Side-chain replacements in a minibinder against a bacterial O-methyltransferase

The target was a bacterial O-methyltransferase, an enzyme of the kind that transfers methyl groups to oxygen atoms.

Target sequence: MEFVNTNVEKYLNEIIPERDSVLTEMEMFAEKKDFPIIGPLVGRLLYIVTKGAGARRVLELGSGFGYSAYWFAKAVGKDGTVVCTEGSEENQELAQGFFRRGRITERIEFLVGDALKLIDKLDGEFDIVFVDIDKASYPKALKKAVHKIRKGGLLIADDVLWKGKIFDKKPDADTAGILTFNRLLYTSKDLFTSIVPVRNGISISLKL

The starting design was a 69-residue minibinder: SGLSPGERIARDRAIAYALMDLFEEIGPKDAERKKLVRKYGEGATPREKDLKAQIDALMRQVEALMSLQ

A model of the two together, with the target as the first chain:
């Protein structure tokens, strides 16, 4: 069974508006470099959820060259903040270039380092924490993130259906990490969760 | 003597937390192994082979816990 019919994704990609020039450039750059990004269908979902929640402070665990952060930055507006974490200084430099052209630099705090160590050093709570790091690290990310989300805030994770690898009878470490994460979400006393089957699966969890 | 719905959730949570503890150990080892594979190729270094063996041993524990769910 396919999680998302490829014709459905094709149709949706054909009918959505073109993004602004900066997002379009990021999408072309990612395609040319074979760099994984969430893509515009998920980006639009993140915008809607962030804007609808009135979120002002977003934390990303795993920012890459800033594609998802750009969507969050547009949604939180000029008075909001997106705290990015990324292991690569090269990706930070790329992201800063895109953010400058998009006139959103003032909304970004971009930290280079291990996301799971950096999160321990961040003060206060966030309205949204977005998880998009190595998949075997998802359970640890959840453990740390849940305490950083305000009551009524959201935990959002990419790749939680892993293009059907969740059905593998003998999962590898990445797949087992995702399966463990999904189990933790649905057994949690602190989170109310729905997994949305768009692209590689997005979990959206409300902090109770 | 079966488990109530609440008791099943509590047991499943305990299993999930045990799995989470295993992944705190697996995660860093897997990240290092992937870097070595990217740089030198799979099976190319003694360190990568050692990490793979350690991960495989931990994954057997993961598989055992998952079978309880």
């Amino acid at each position: 069974m396919e999680f998302v019919n490829t014709n459905v994704e094709k149709y949706l990609n054909e009918i959505i508006p073109e993004r602004d020039s900066v997002l379009t450039e990021m999408e072309m750059f990612a395609e040319k470099k074979d760099f994984p990004i969430i893509g515009p269908l998920v980006g639009r979902l993140l915008y809607i959820v962030t804007k609808g929640a009135g979120a002002r402070r977003v934390l990303e665990l795993g920012s890459g060259f800033g594609y998802s952060a750009y969507w969050f930055a547009k949604a939180v507006g000029k008075d909001g903040t997106v705290v990015c974490t990324e292991g690569s200084e090269e990706n930070q430099e790329l992201a800063q270039g895109f953010f400058r052209r998009g006139r959103i630099t003032e909304r970004i705090e971009f930290l280079v380092g291990d996301a799971l160590k950096l999160i321990d050093k961040l003060d206060g709570e966030f309205d949204i924490v977005f998880v998009d790091i190595d998949k075997a690290s998802y359970p640890k990310a959840l453990k740390k993130a849940v305490h950083k989300i305000r009551k009524g805030g959201l935990l959002i994770a990419d790749d939680v259906l892993w293009k059907g690898k969740i059905f593998d009878k003998k999962p590898d470490a990445d797949t087992a990490g995702i399966l463990t994460f999904n189990r933790l979400l649905y057994t949690s006393k602190d989170l109310f969760t729905s997994i949305v089957p768009v692209r590689n699966g997005i979990s959206i969890s409300l902090k109770l | 003597s079966g488990l109530s719905p609440g008791e099943r959730i509590a047991r499943d949570r305990a299993i999930a937390y045990a799995l989470m503890d295993l992944f705190e150990e697996i995660g860093p080892k897997d990240a290092e192994r992937k870097k070595l594979v990217r740089k030198y190729g799979e099976g190319a270094t003694p360190r990568e082979k050692d990490l793979k063996a350690q991960i495989d041993a931990l994954m057997r524990q993961v598989e055992a816990l998952m079978s309880l769910q």

The site covered two mostly helical stretches of the target, roughly Asp134 to Lys143 and Lys170 to Lys189. The binder faced it with its first helix and part of its second. Below, residues numbered up to 69 belong to the binder, and all higher numbers to the target. Every structure and binding outcome here is an in silico prediction, not a measurement.

Mutant 1. M20Q replaced a methionine in the first helix that lay against the target's Pro139 and Leu184. Versus the starting design, it was predicted to bind better, and it became the running best. Gln20 kept that packing, reached Lys143 and hydrogen-bonded to the backbone of Pro139. The likely advantage was that glutamine offers similar reach with an amide tip able to pair with a backbone carbonyl.

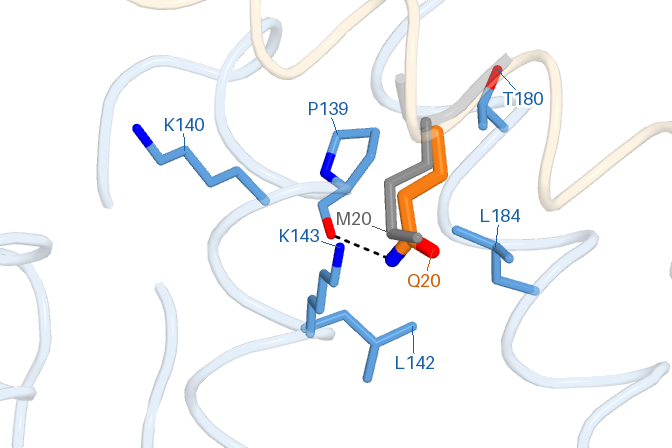
M20Q near the target's Pro139, Lys143 and Leu184, with the old side chain in gray, the new one in orange and target residues in blue. Here and below, any dashes link polar atoms that lie close in one sampled model; the text counts only contacts that most of the models share.

Mutant 2. A16Y/Q20S changed an alanine resting on the target's Arg183 and Leu184, along with the newly installed glutamine. Predicted affinity worsened. Tyr16 hydrogen-bonded to Arg183 and touched Thr187 but left Leu184, while Ser20 retained only Leu184. Serine was probably too short to reach the Pro139 backbone, though the bulky tyrosine may also have cost something.

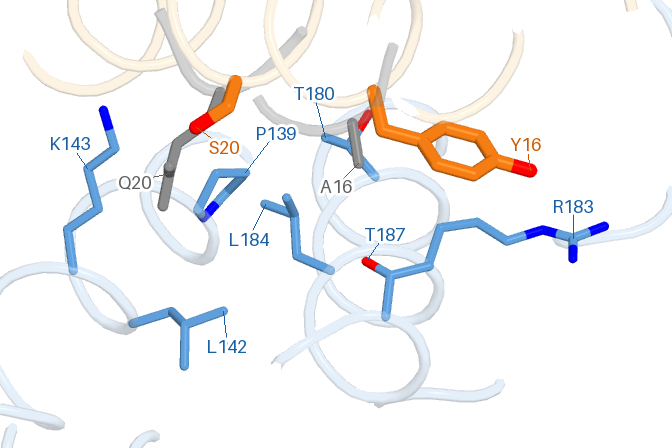
Q20S and A16Y beside the target's Pro139, Arg183, Leu184 and Thr187.

Mutant 3. R13H/G27A involved two first-helix positions. Arg13 had hydrogen-bonded to the target's Thr187 backbone and lain against Thr187 and the like-charged Lys189, while Gly27 only grazed Ala136 and Ser137. The pair underperformed the running best in the prediction. His13 kept the backbone bond and added another to Thr187 but lost Lys189, and Ala27 settled onto Ala136 and Ser137. These mostly reasonable contacts did not explain the drop.

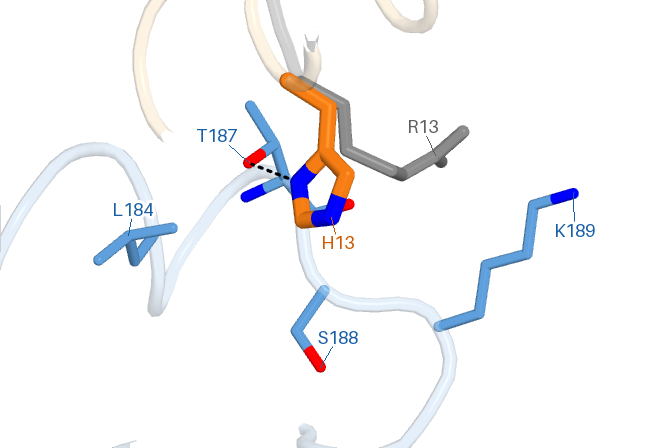
R13H near the target's Leu184, Thr187 and Lys189.

Mutant 4. R13H/A31I replaced the same arginine beside Thr187, this time with an alanine that scarcely reached the target's Asp134. The modelled mutant performed worse than the running best. His13 again held the Thr187 backbone and lost Lys189, and Ile31 pressed on Asp134, an unpromising partner for a hydrocarbon. Since both histidine mutants fell behind, suspicion rested on the loss of arginine, although neither isolated it.

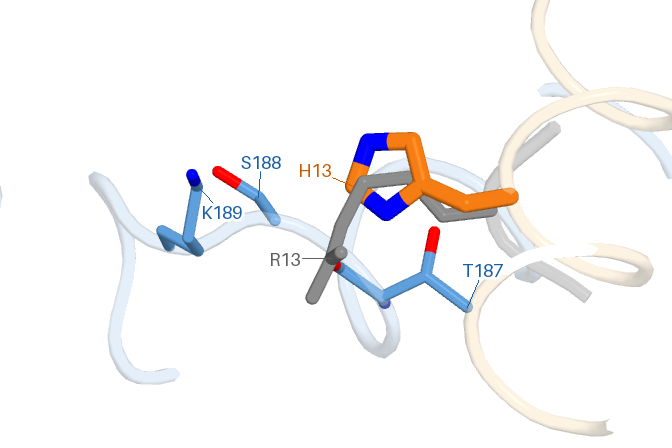
R13H alongside the target's Thr187, Ser188 and Lys189.

Mutant 5. L19Q/F23M changed a leucine on the target's Thr180 and a phenylalanine covering Ala136, Pro139, Ala176, Gly177 and Thr180. Introducing them left predicted binding about the same, and they were not carried forward. Gln19 added a hydrogen bond to Thr180, and Met23 covered the same patch as the ring had. That surface of small, largely nonpolar residues apparently did not require an aromatic partner.

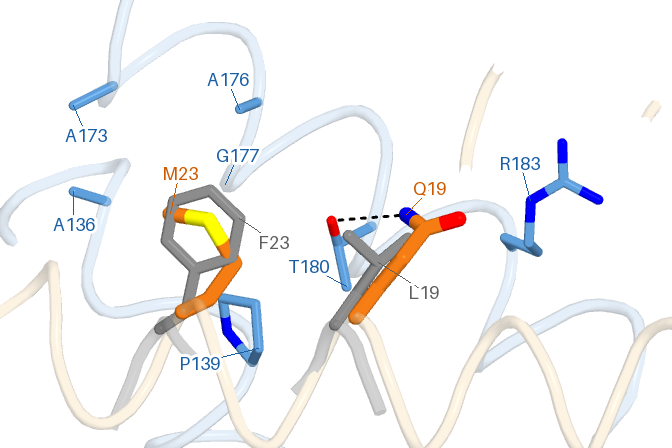
F23M and L19Q over the target's Ala136, Pro139, Ala176, Gly177 and Thr180.

Mutant 6. K34N removed a first-helix lysine that formed a salt bridge with the target's Asp174. Carrying it, the modelled complex appeared less stable than the running best. Asn34 found no lasting contact with the target. As the only replacement, it made a good case that a long, positively charged side chain was useful opposite this aspartate.

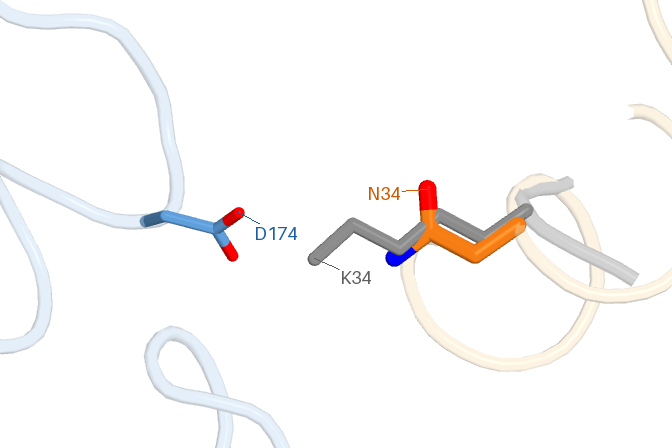
K34N opposite the target's Asp174.

Mutant 7. F23A/Q69K changed the phenylalanine on the patch around the target's Pro139 and Ala176, plus the terminal glutamine, which leaned on Arg183. Versus the running best, the mutant was predicted to bind worse. Ala23 touched only Pro139, and Lys69 made no persistent contact. Uncovering most of the nonpolar patch was the likeliest cost, but a lysine near Arg183 could have contributed.

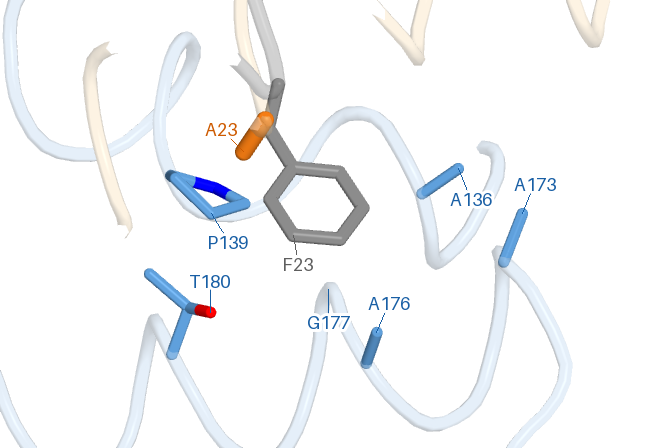
F23A with the target's Ala136, Pro139, Ala176 and Thr180.

Mutant 8. Q20R/F23Q replaced both the glutamine bonded to the target's Pro139 backbone and the phenylalanine one turn along. Computed affinity went down. Arg20 kept the packing but lost the hydrogen bond and brought a positive charge close to Lys143. Gln23 lost Ala136 and laid a polar amide on the remaining patch. Either mismatch could have accounted for the result.

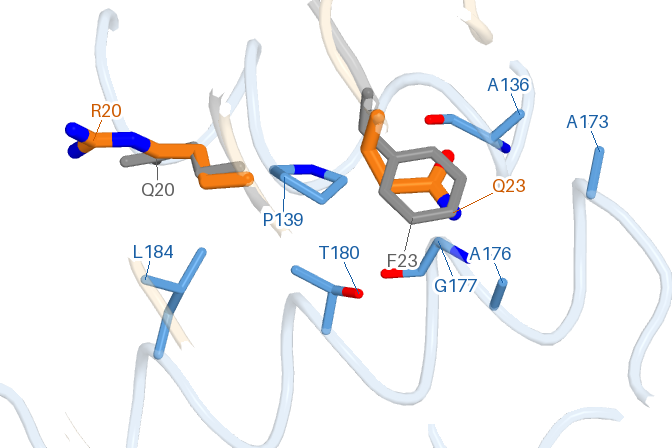
F23Q and Q20R near the target's Ala136, Pro139, Thr180 and Leu184.

Mutant 9. E24K/P28E/K34H changed three first-helix residues. Glu24 had touched the target's Lys140 and formed a salt bridge with Lys143, Pro28 had brushed Lys140, and Lys34 had paired with Asp174. This set fell far below the running best in predicted binding. The model could not place the binder reliably, so no new contacts could be read. Removing the binder's side of both salt bridges, while pointing a lysine toward the target's lysines, was a plausible cause.

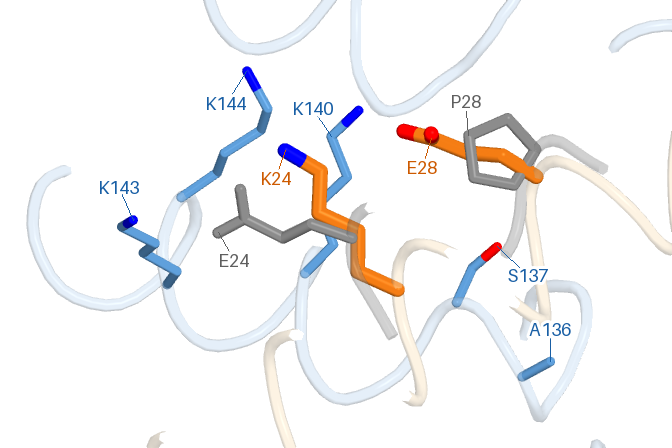
E24K and P28E, laid onto the earlier design's pose, near the target's Lys140, Lys143 and Lys144.

Mutant 10. R13I/M59I replaced the arginine at the target's Thr187 and a second-helix methionine that sat on Ala173. Against the target, the mutant was predicted to perform worse than the running best. Ile13 lost the hydrogen bond and only skimmed Lys189, while Ile59 lay on Pro171, Asp172 and Ala176 instead of Ala173. The binder's Ala16, Tyr17 and Gln20 all left Leu184, suggesting that this part of the first helix had loosened.

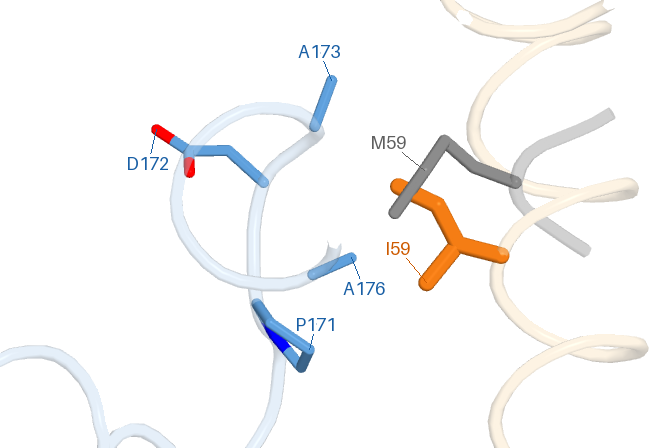
M59I among the target's Pro171, Asp172, Ala173 and Ala176.

Mutant 11. R13L/Q20Y changed the residues that hydrogen-bonded to the target's backbone at Thr187 and Pro139. Introducing them lowered predicted binding sharply. Leu13 hardly reached Thr187, and Tyr20 kept the glutamine's packing without its bond. The binder's Ala16 and Tyr17 came off Leu184, and Glu24 switched its salt bridge from Lys143 to Lys140. Packing alone seemed a poor substitute for the two polar anchors.

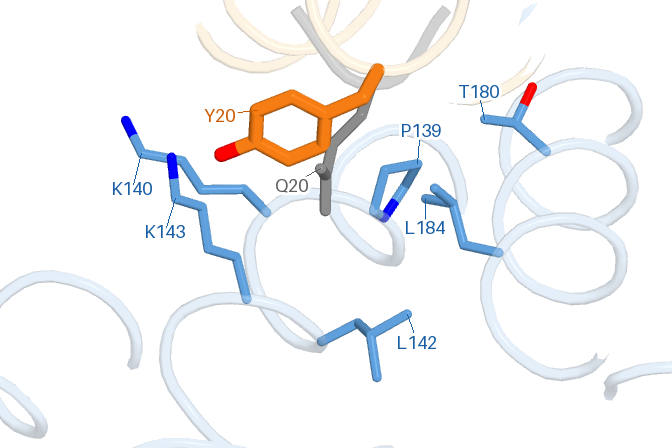
Q20Y beside the target's Pro139, Lys140, Lys143 and Leu184.

Mutant 12. M59Q altered only the second-helix methionine on the target's Ala173. With it, the predicted complex appeared far less stable than the running best. Gln59 still touched Ala173 and even gained a hydrogen bond to the Pro171 backbone, so the contacts did not explain so large a loss. Partly burying an amide may have cost more than the bond returned. The same swap that helped at position 20 did not suit this spot.

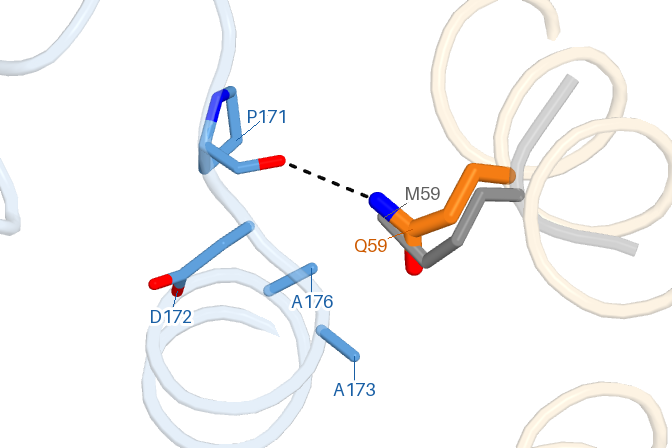
M59Q next to the target's Pro171, Ala173 and Ala176.

Mutant 13. Q20E/K34R made two conservative-looking changes, to the glutamine on the target's Pro139 and the lysine paired with Asp174. Versus the running best, it was predicted to bind far worse. Arg34 preserved the salt bridge, but Glu20 lost Pro139 and Lys143 and touched only Leu184. A carboxylate cannot donate a hydrogen bond to a carbonyl, which made Q20E the likelier cause, though the arginine was not tested alone.

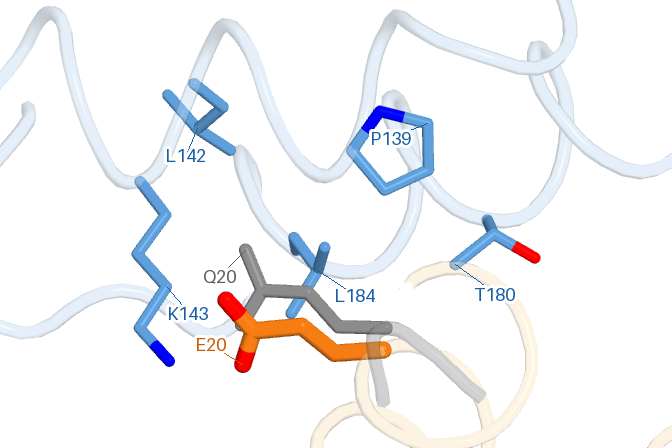
Q20E near the target's Pro139, Lys143 and Leu184.

Mutant 14. G27A/D30N changed the glycine just short of the target's Ala136 and Ser137, and an aspartate that touched Ala136 and sat near the like-charged Asp174. Predicted affinity improved, and this became the running best. Ala27 packed on Ala136 and Ser137, while Asn30 touched Ala173 and hydrogen-bonded to Asp174. Turning a repulsion into a hydrogen bond probably helped, as might filling a small gap with helix-friendly alanine. The credit could not be divided, particularly as G27A had also been part of mutant 3.

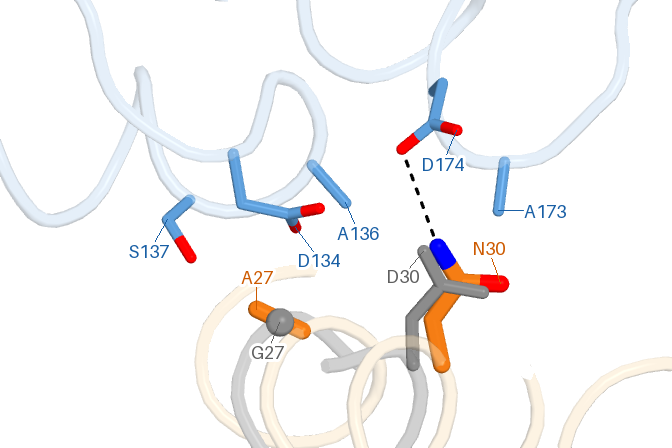
D30N and G27A facing the target's Ala136, Ser137, Ala173 and Asp174.

Mutant 15. I9L/Y17L/F23M replaced an isoleucine that grazed the target's Thr187, a tyrosine on Leu184 and the phenylalanine on the nonpolar patch. The set outperformed the running best in the prediction and took its place. Leu9 packed on Thr187, Leu17 largely withdrew from Leu184, and Met23 covered the whole patch. The binder's Arg13 moved away from Lys189 and now hydrogen-bonded to Thr187 and the Leu184 backbone. Since F23M had brought no gain alongside L19Q, this reseating may have mattered more, but no replacement was isolated.

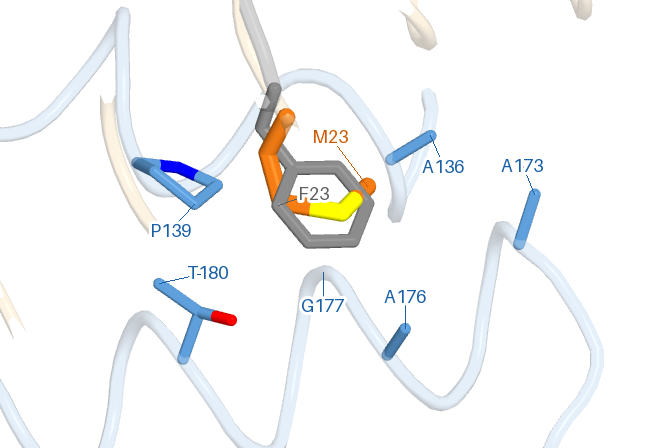
F23M over the target's Ala136, Pro139, Ala176, Gly177 and Thr180.

Mutant 16. L9M/L19M/I26P changed the leucine on the target's Thr187, the leucine now spanning Thr180 and Arg183, and an isoleucine at the fringe of Ala173. The modelled mutant performed worse than the running best. Met9 kept Thr187, Met19 lost Arg183, and Pro26 had no stable partner. The binder's Met23 also lost Gly177 and Thr180, and Ala27 lost Ser137. Proline lacks the backbone NH that a helix needs, so it may have distorted this stretch.

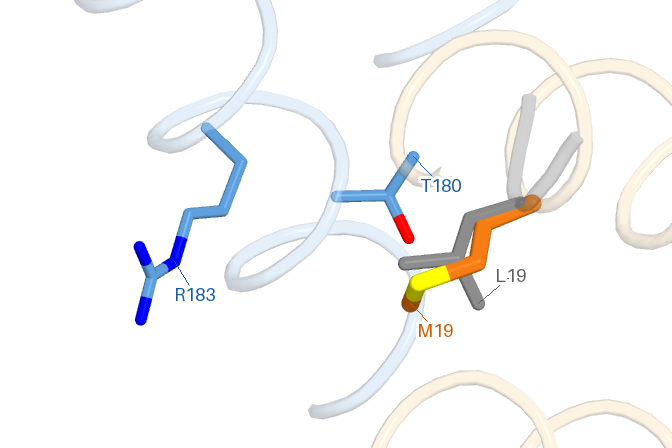
L19M beside the target's Thr180 and Arg183.

Mutant 17. D12H replaced a first-helix aspartate that had formed a salt bridge with the target's Arg183 in the starting design but by now only brushed Thr187. Predicted binding was essentially unchanged, and the replacement was not kept. His12 made the same glancing contact, suggesting that the position had become peripheral.

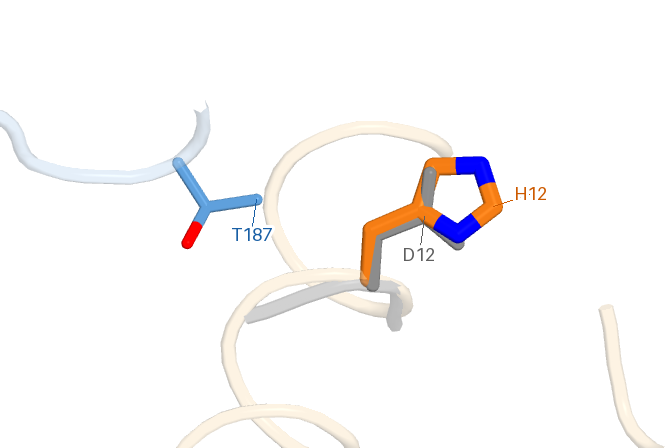
D12H near the target's Thr187.

Mutant 18. R13Q/M23W changed the arginine bonded to the target's Leu184 and Thr187, and the methionine on the nonpolar patch. Carrying both, the computed complex appeared less stable than the running best. Trp23 covered the patch, added Ala173 and hydrogen-bonded to Thr180, but Gln13 lost its bonds and touched only Lys189. The binder's Leu9 and Ala16 also lost their packing. Either the missing arginine or the bulky ring could have unseated that end of the helix.

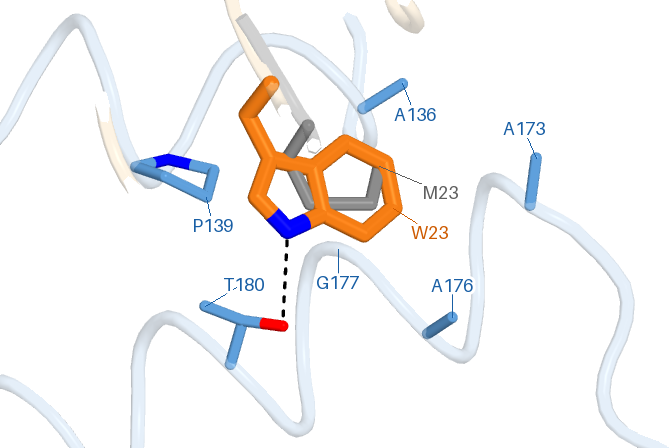
M23W over the target's Ala136, Pro139, Ala173, Ala176 and Thr180.

The best design overall was mutant 15, which carried I9L/Y17L/M20Q/F23M/G27A/D30N relative to the start. It was predicted to bind far better than the starting design, with a confidently modelled interface.

Final sequence: SGLSPGERLARDRAIALALQDLMEEIAPKNAERKKLVRKYGEGATPREKDLKAQIDALMRQVEALMSLQ

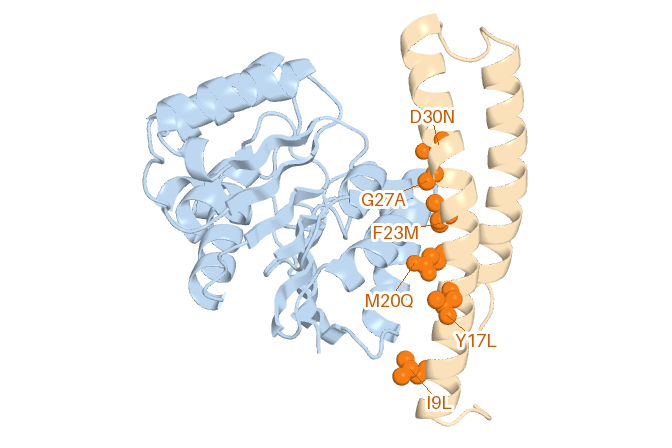
The whole final complex, with the target in pale blue, the binder in pale orange and side chains that differ from the start as orange spheres.

For this target, the predictions favored a nonpolar center surrounded by well-matched polar contacts. At the center, binder position 23 did best with methionine or phenylalanine over the target's Ala136, Pro139, Ala176, Gly177 and Thr180. Ala16, Leu19 and Ala27 packed along the same helix, and Leu9 reached Thr187. On the second helix, methionine was favored at 59, against Ala173, while Met66 lay on Ala176, Leu179 and Arg183.

Among the polar contacts, the clearest preferences were glutamine at 20, bonding to the target's Pro139 backbone, and lysine at 34, which ended up paired with both Asp134 and Asp174. Evidence from combined replacements also favored arginine at 13 by Leu184 and Thr187, glutamate at 24 facing Lys140 and Lys143, and neutral asparagine at 30 beside Asp174. Position 12 tolerated histidine.

The predictions argued most directly against glutamine at 59 and a short neutral residue at 34. Less certainly, they disfavored replacing Arg13 or Gln20, putting alanine, glutamine or tryptophan at 23, placing proline at 26, and setting like charges face to face. An added hydrogen bond was no guarantee of better predicted binding, and appeared to help only when the side chain also suited its surroundings.